# Side-chain swaps in a minibinder against a peptidase A1 domain-containing protein

The target was a peptidase A1 domain-containing protein from Agaricomycetes.

Target sequence: MIRRSHALTGGVDYTKFIGLIHYAPLTSTSPASRYWGVDQTITYGSSPILSKAAGIVDTGTTLILIATDAFNLYQTATGGVLDNNVGLLSITPSQYSALKNLDFNINGKTYSLTPNGQIWPRSLNSVIGGSSSSIYLIVADMGTPTIGKGLDFINGQKFLERFYTVYDTTNKQIGFAITPYTTATSN

Starting minibinder: MIKRELPGGMKLEVRQGDDYVFVKIYLPNGPMIMILFRKEDIENGIVIAYFVDPRDGRVKRVRVKL

Backbone model:
């Protein structure tokens, strides 16, 4: 079962998050600025993956997509191997046990995607054409090789299911908070 | 499983499970876009996928009758 944690448009639901909502200004960088765009950096453990770049938060995309240069660093660090039938990186159980947090820094606040948050729910592997014994990563190549094109990541549903999100049209900002599901291990 | 070629060199794959419909869109020289739908959210057997194409930053629309 896939669980979602989303902000409701038009209000904050205080029953859906833990602690404080931290806000970031919308990016002015085009084309990310046409959408719910932010600037962020990404690190894997202590290793830089994506330097500060513009991208979007997008409920219409399932995966977390990152520019090819950043994706290659993530693939190398995790040991993932592309499964051409599924279209996702596959890792071994040993590699999964060694996975580190994928940290998204947005306006000075870090949102940590745990190892469990980085994999496709194993009970749903057949839905994506995968084997029941495989472990698939949900961070994928956006196909844009040059960081700095103004759309260098897409934080899709796999990010949004772990973090409460507020789309603040009035103040032209986006808020993020952790939820009871941020550290879930059901995948 | 549905497999189709779409305009613009895109390729579409759709898989159905008990509670989900899984849409994959292969962009030419670009990413594979995945969208997961819950069946409870689908009306009249029609799935409409909207996504931002990272190649040009524009919203694309794909309609599939299941």
């Amino acid at each position: 079962m896939i669980r979602r944690s989303h902000a409701l448009t038009g209000g904050v639901d205080y029953t859906k998050f833990i602690g404080l909502i931290h806000y970031a200004p919308l990016t002015s960088t085009s084309p990310a600025s046409r959408y719910w765009g932010v600037d962020q950096t990404i690190t894997y453990g202590s290793s830089p993956i994506l330097s500060k770049a513009a991208g979007i938060v997008d409920t219409g995309t399932t995966l977390i997509l990152i520019a090819t240069d950043a994706f290659n660093l993530y693939q190398t660090a995790t040991g993932g191997v592309l499964d051409n039938n599924v279209g996702l990186l596959s890792i071994t159980p040993s590699q999964y046990s060694a996975l580190k947090n994928l940290d998204f820094n947005i306006n000075g606040k870090t949102y940590s995607l745990t190892p469990n948050g980085q994999i496709w729910p194993r009970s749903l592997n057949s839905v994506i054409g995968g084997s029941s014994s495989s472990i698939y990563l949900i961070v994928a190549d956006m196909g844009t090789p040059t960081i700095g094109k103004g759309l260098d990541f897409i934080n899709g549903q796999k990010f949004l299911e772990r973090f409460y999100t507020v789309y603040d049209t009035t103040n032209k900002q986006i808020g993020f908070a952790i939820t009871p599901y941020t550290t879930a291990t059901s995948n | 499983m549905i497999k189709r070629e779409l305009p613009g060199g895109m390729k579409l794959e759709v898989r159905q499970g008990d509670d989900y419909v899984f849409v994959k869109i292969y962009l030419p020289n670009g990413p594979m876009i995945m969208i997961l739908f819950r069946k409870e959210d689908i009306e009249n057997g029609i799935v409409i996928a909207y996504f931002v194409d990272p190649r040009d930053g524009r919203v694309k629309r794909v309609r599939v009758k299941l």

All structures and binding effects described here were predicted by computation, not measured in experiments.

## Trial 1: Gly17→Asn

The binder was changed by Gly17→Asn, and a large enhancement of predicted binding followed. Gly17, in a binder loop, had made no consistent contact with the target, and Asn17 only grazed the target's Val127. So faint a contact does not explain the gain, although replacing a flexible glycine may have steadied the loop. The variant became the current lead.

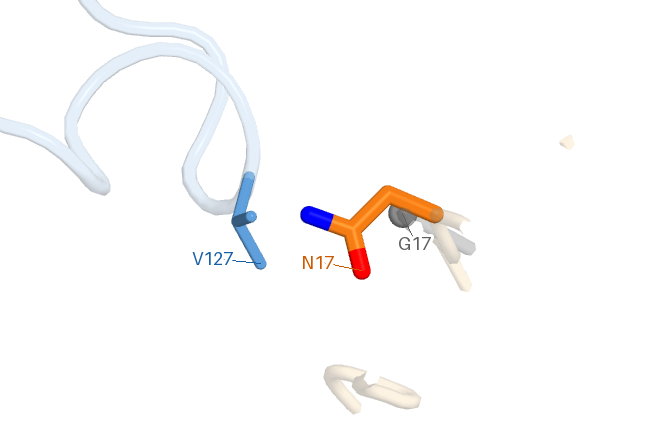
Gly17→Asn beside target Val127, with the old side chain in gray, the new one in orange and the target in blue. Only one of the repeated predictions is pictured each time, with dashes for its possible hydrogen bonds; the text goes by what most predictions agree on, which may be fewer bonds.

## Trial 2: Val52→Tyr

Benchmarked against the current lead, the Val52→Tyr variant ranked far lower for predicted binding. Val52, on the binder's fifth strand, had rested against target Tyr35 and Ile56. Tyrosine kept those neighbors and also reached target Leu151 and Ile154, while binder Arg15 lost contact with target Ile128. The ring may have been too bulky for a site that suited valine, shifting the binder at a cost elsewhere. Val52 stayed.

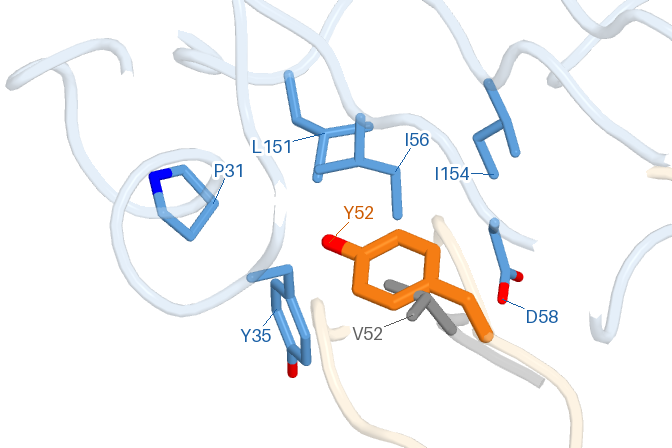
Val52→Tyr among target residues including Tyr35, Ile56, Leu151 and Ile154.

## Trial 3: Ile35→Ala

The Ile35→Ala form was predicted to perform about on a par with the current lead. On the binder's fourth strand, Ile35 had only brushed target Gly60 and Thr62. Alanine still brushed Thr62, though the backbone of neighboring binder Leu36 lost its hydrogen bond to that residue. The isoleucine side chain apparently contributed little in this design, but trimming it brought no benefit, and the swap was not kept.

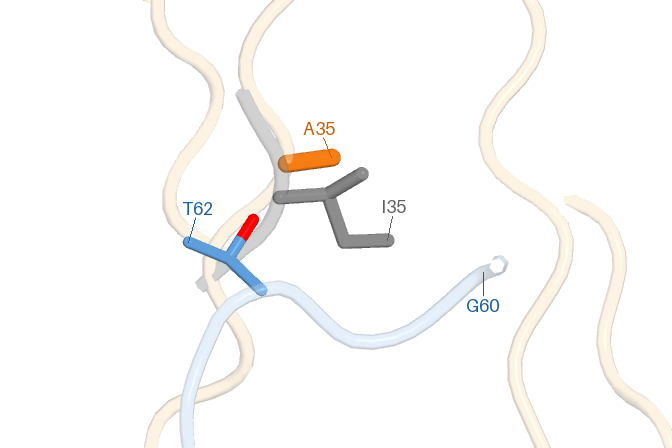
Ile35→Ala beside target Gly60 and Thr62.

## Trial 4: Asn17→Asp and Asp56→Pro

Once the binder acquired Asn17→Asp and Asp56→Pro, the complex was predicted to be far less stable than with the current lead. Both positions lay in binder loops, where Asn17 had lightly touched target Val127 and Asp56 target Arg34. The variant could not be placed reliably on the target, so its contacts were unknown. One swap added a negative charge, while the other removed one and constrained the backbone. Either or both could have been responsible, and neither was carried forward.

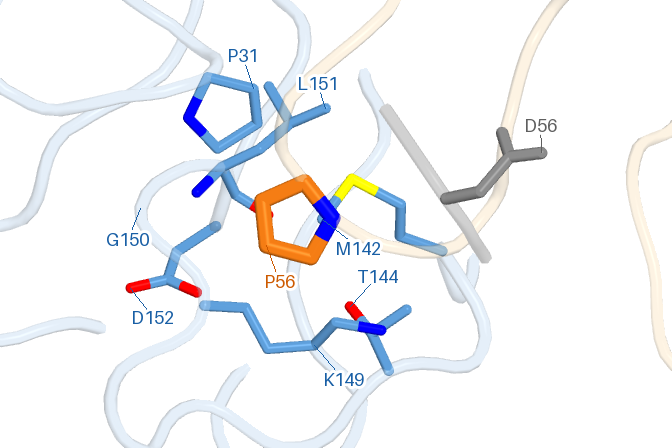
Asp56→Pro, overlaid on the earlier design's pose, with target residues including Pro31, Met142 and Leu151.

## Trial 5: Met34→Tyr

For Met34→Tyr, the computed change in binding was a decrease from the current lead. Met34, on the binder's fourth strand, had hydrogen-bonded through its backbone to target Thr62 and laid its side chain against target Leu63 and Leu88. Tyrosine preserved these interactions and added hydrogen bonds to the backbone of target Val86 and Gly87. Binder Arg15 and Asn17 also settled against target Val127, and binder Phe22 against target Trp120.

These added contacts do not account for the decline. Possibly a flexible methionine fitted the nonpolar patch with less strain than a rigid ring carrying a hydroxyl. Met34 was retained.

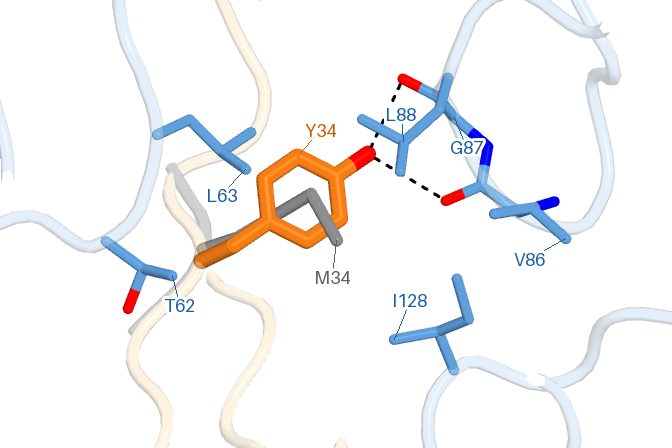
Met34→Tyr with target Thr62, Leu63, Val86, Gly87, Leu88 and Ile128.

## Trial 6: Arg15→Trp

As a result of Arg15→Trp, much of the current lead's predicted affinity was lost. Arg15, on the binder's second strand, had lain against target Ile128 and Gly129, where a helix gave way to a loop. With tryptophan, no dependable binding arrangement emerged. Arginine can bend along a surface while leaving its charged tip in water, which a broad, stiff indole probably could not imitate. The swap was dropped.

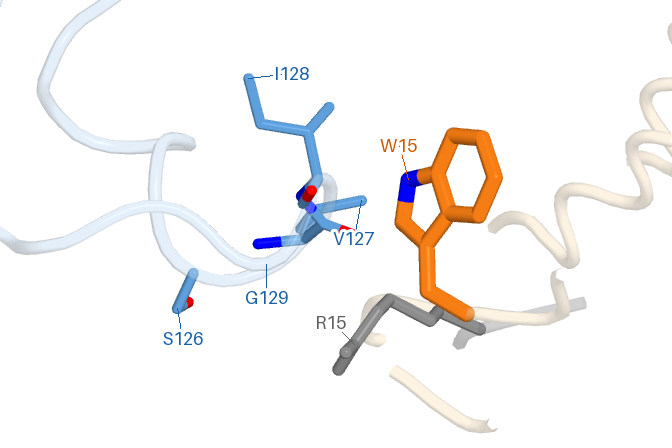
Arg15→Trp, overlaid on the earlier design's pose, with target Ser126, Val127, Ile128 and Gly129.

## Trial 7: Arg58→Glu

The binder was altered by Arg58→Glu, and predicted binding improved over the current lead. Arg58, on the binder's sixth strand, had held its positive charge close to that of target Arg34. Glutamate formed a salt bridge with the same residue, so turning repulsion into attraction was the likely source of the gain. Glu58 joined Asn17 in the current lead.

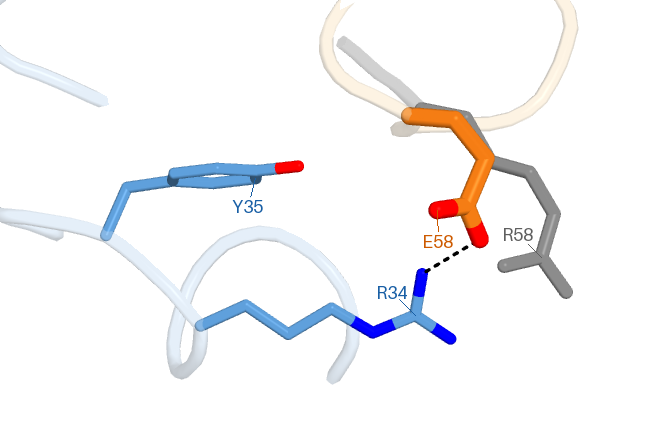
Arg58→Glu beside target Arg34 and Tyr35.

## Trial 8: Gly57→Leu

Compared with the current lead, the Gly57→Leu variant ranked far lower for modelled binding. Gly57, also on the binder's sixth strand, had made a backbone hydrogen bond to target Tyr35. Leucine kept the bond and added nonpolar contact with target Pro31 and Leu151, so the contacts alone leave the loss unexplained. Glycine can adopt backbone angles that strain other residues, and this position may have needed that freedom. Gly57 remained.

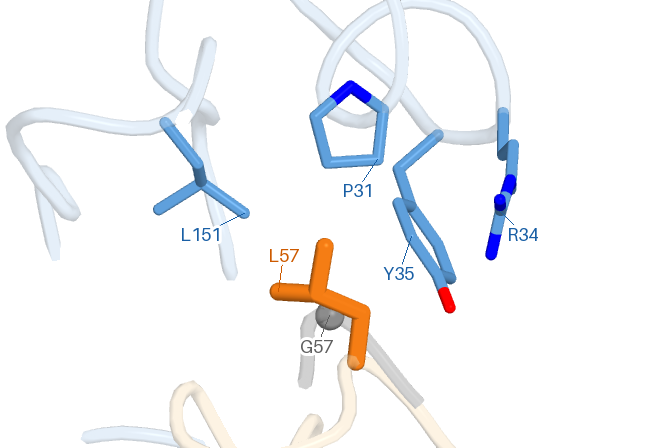
Gly57→Leu with target Pro31, Arg34, Tyr35 and Leu151.

## Trial 9: Phe22→Tyr

Against the target, the Phe22→Tyr form was predicted to perform far worse than the current lead. Phe22, on the binder's third strand, had nestled against target Val127 and Ile128, whereas the variant's position on the target was uncertain. Tyrosine adds only a hydroxyl, but burying that group among nonpolar side chains without a hydrogen-bond partner is costly, which may have happened here. The swap was set aside.

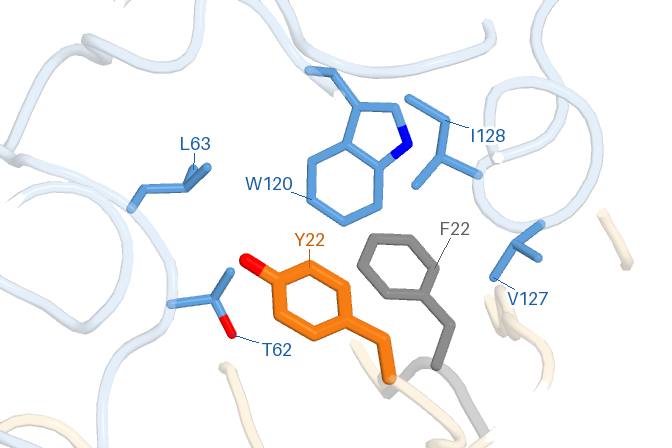
Phe22→Tyr, overlaid on the earlier design's pose, with target residues including Trp120, Val127 and Ile128.

## Trial 10: Val59→Arg

With Val59→Arg in the binder, the complex was expected to be about as stable as before. Val59, on the sixth strand, had leaned against target Tyr35. Arginine gave up that packing but made a backbone hydrogen bond to the same residue, and the two effects may have roughly cancelled. The current lead kept Val59.

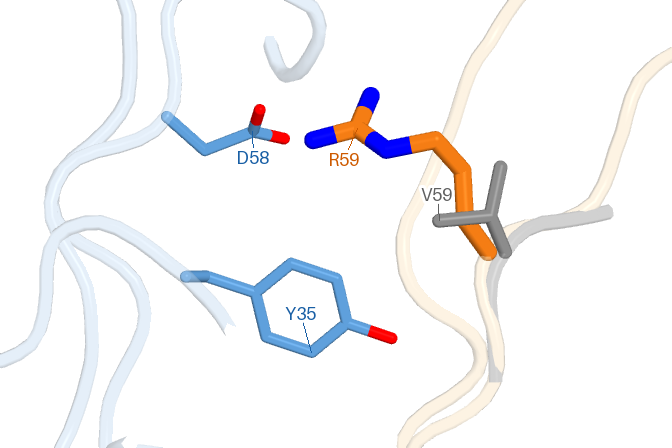
Val59→Arg beside target Tyr35 and Asp58.

## Trial 11: Leu36→Gln

For Leu36→Gln, the predicted change in binding was a large decrease from the current lead. Leu36, on the binder's fourth strand, had pressed against target Trp120 while its backbone hydrogen-bonded to target Thr62. No trustworthy placement was found for the variant. Glutamine is similar in size to leucine but polar, which suggests that the surface by the tryptophan called for a hydrophobic partner. Leu36 stayed.

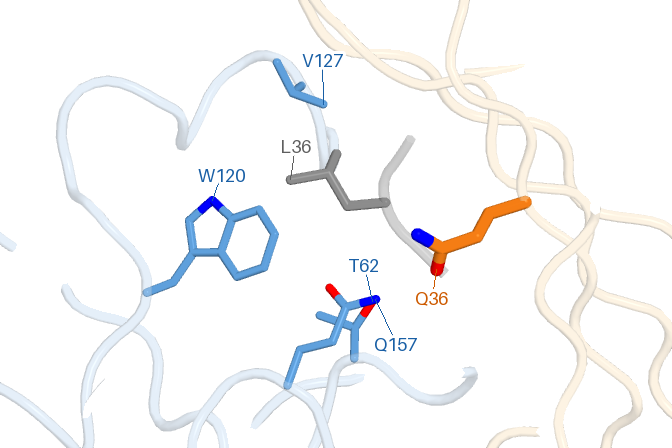
Leu36→Gln, overlaid on the earlier design's pose, with target Thr62, Trp120, Val127 and Gln157.

## Trial 12: Pro31→Tyr

As a result of Pro31→Tyr, predicted affinity fell far below that of the current lead. Pro31, on the binder's fourth strand, had sat against target Met142. Tyrosine instead met target Asp141 and Gly143, hydrogen-bonding to the aspartate, and binder Arg15 lost contact with target Gly129. The large ring seemingly could not use the spot beside the methionine, and its new contacts did not compensate. The swap was discarded.

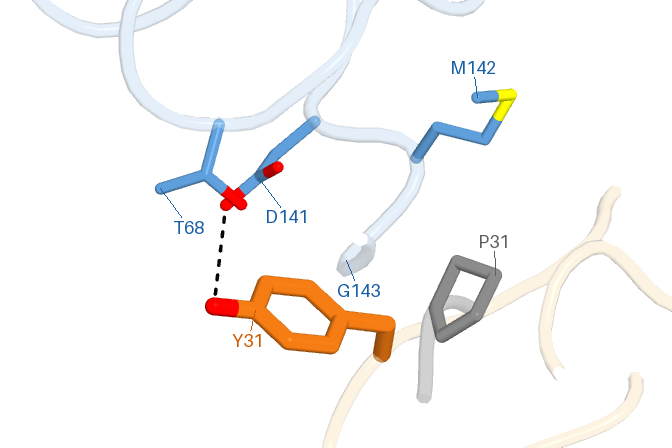
Pro31→Tyr with target Thr68, Asp141, Met142 and Gly143.

## Trial 13: Pro31→Ala

The binder was changed by Pro31→Ala, and predicted binding was enhanced relative to the current lead. Alanine kept proline's contact with target Met142, and nearby binder Asn29 gained a hydrogen bond to that methionine's backbone. Binder Lys24 traded a hydrogen bond to the backbone of target Asn85 for one to that of Ile128, against which it also packed. Meanwhile, binder Tyr20 and Phe22 drew away from target Leu124 and Ile128, respectively.

A small side chain free of proline's ring may have let the strand settle more comfortably. Ala31 was carried forward with Asn17 and Glu58.

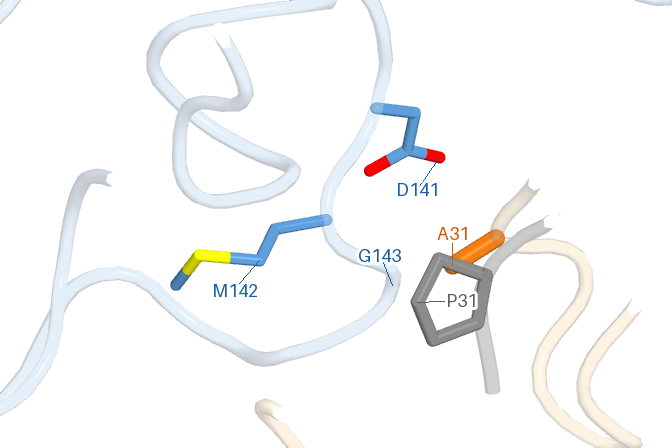
Pro31→Ala beside target Asp141, Met142 and Gly143.

## Trial 14: Phe22→Val

Set against the current lead, the Phe22→Val variant ranked far lower for predicted binding. In that lead, binder Phe22 had spanned target Trp120 and Val127. The shorter valine reached only Val127, and the binder sat differently on the target. In this sequence, the ring had probably helped to hold the binder's orientation. The current lead was unchanged.

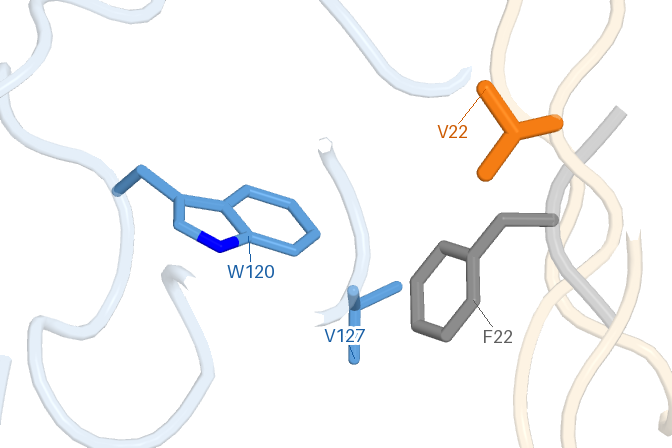
Phe22→Val beside target Trp120 and Val127.

## Trial 15: Phe22→Val and Tyr50→Glu

The form carrying Phe22→Val and Tyr50→Glu was predicted to perform better than the current lead. Binder Val22 lay against target Val127 and Ile128, where phenylalanine had met Trp120 and Val127. On the binder's fifth strand, Tyr50 had lacked any lasting target contact, and Glu50 just skimmed target Gly60 and Thr61. Binder Ile33 and Ile35 both closed onto target Thr61, and binder Tyr20 regained target Leu124.

Because Phe22→Val alone had fared so poorly, Tyr50→Glu evidently made the difference in its presence, perhaps by removing bulk and letting the fourth strand approach the target. Tyr50→Glu was never tried alone, so its value beside Phe22 remained unknown. Both swaps were kept.

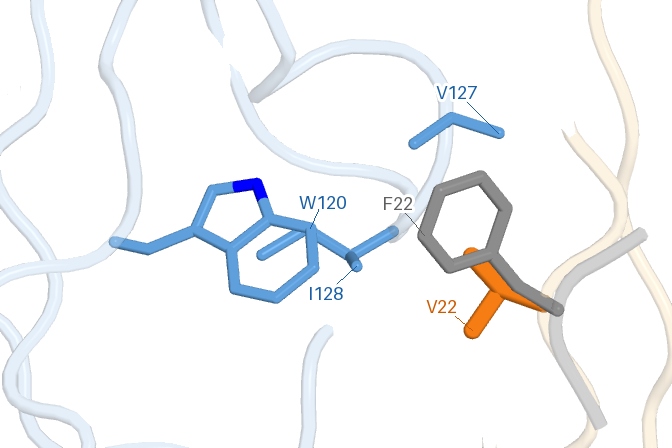
Phe22→Val with target Trp120, Val127 and Ile128.

## The final design

The best design overall carried Gly17→Asn, Phe22→Val, Pro31→Ala, Tyr50→Glu and Arg58→Glu. It ranked far above the start for predicted binding, and its interface was modelled with confidence.

Final sequence: MIKRELPGGMKLEVRQNDDYVVVKIYLPNGAMIMILFRKEDIENGIVIAEFVDPRDGEVKRVRVKL

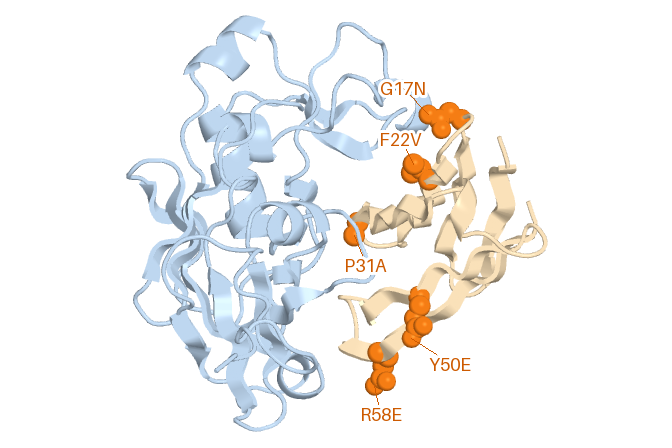
The whole final complex, with the target in pale blue, the binder in pale orange and the side chains that differ from the start as orange spheres.

## What this target wants from a binder

The predictions favored an interface built on the binder's fourth strand, with the backbones of Met34 and Leu36 hydrogen-bonded to target Thr62. Binder Met32 and Met34 together covered target Leu63, Leu88, Trp120 and Ile128. Nonpolar side chains were preferred at binder positions 34 and 36, and a small alanine at 31, facing target Met142.

Around target Val127 and Ile128, the predictions favored a flexible arginine at binder position 15, asparagine over glycine at 17, and a nonpolar residue at 22, where valine succeeded only alongside Glu50. Around target Arg34 and Tyr35, they favored compact valine at binder position 52, glycine at 57 and a negative charge at 58. Binder positions 35 and 59 each tolerated the one swap tried.

The predictions disfavored bulkier replacements at binder positions 15, 31, 34, 52 and 57, added polarity at 22 and 36, and a positive charge at 58. Several larger side chains gained contacts yet lowered predicted binding, so fit appeared to matter more than added contact.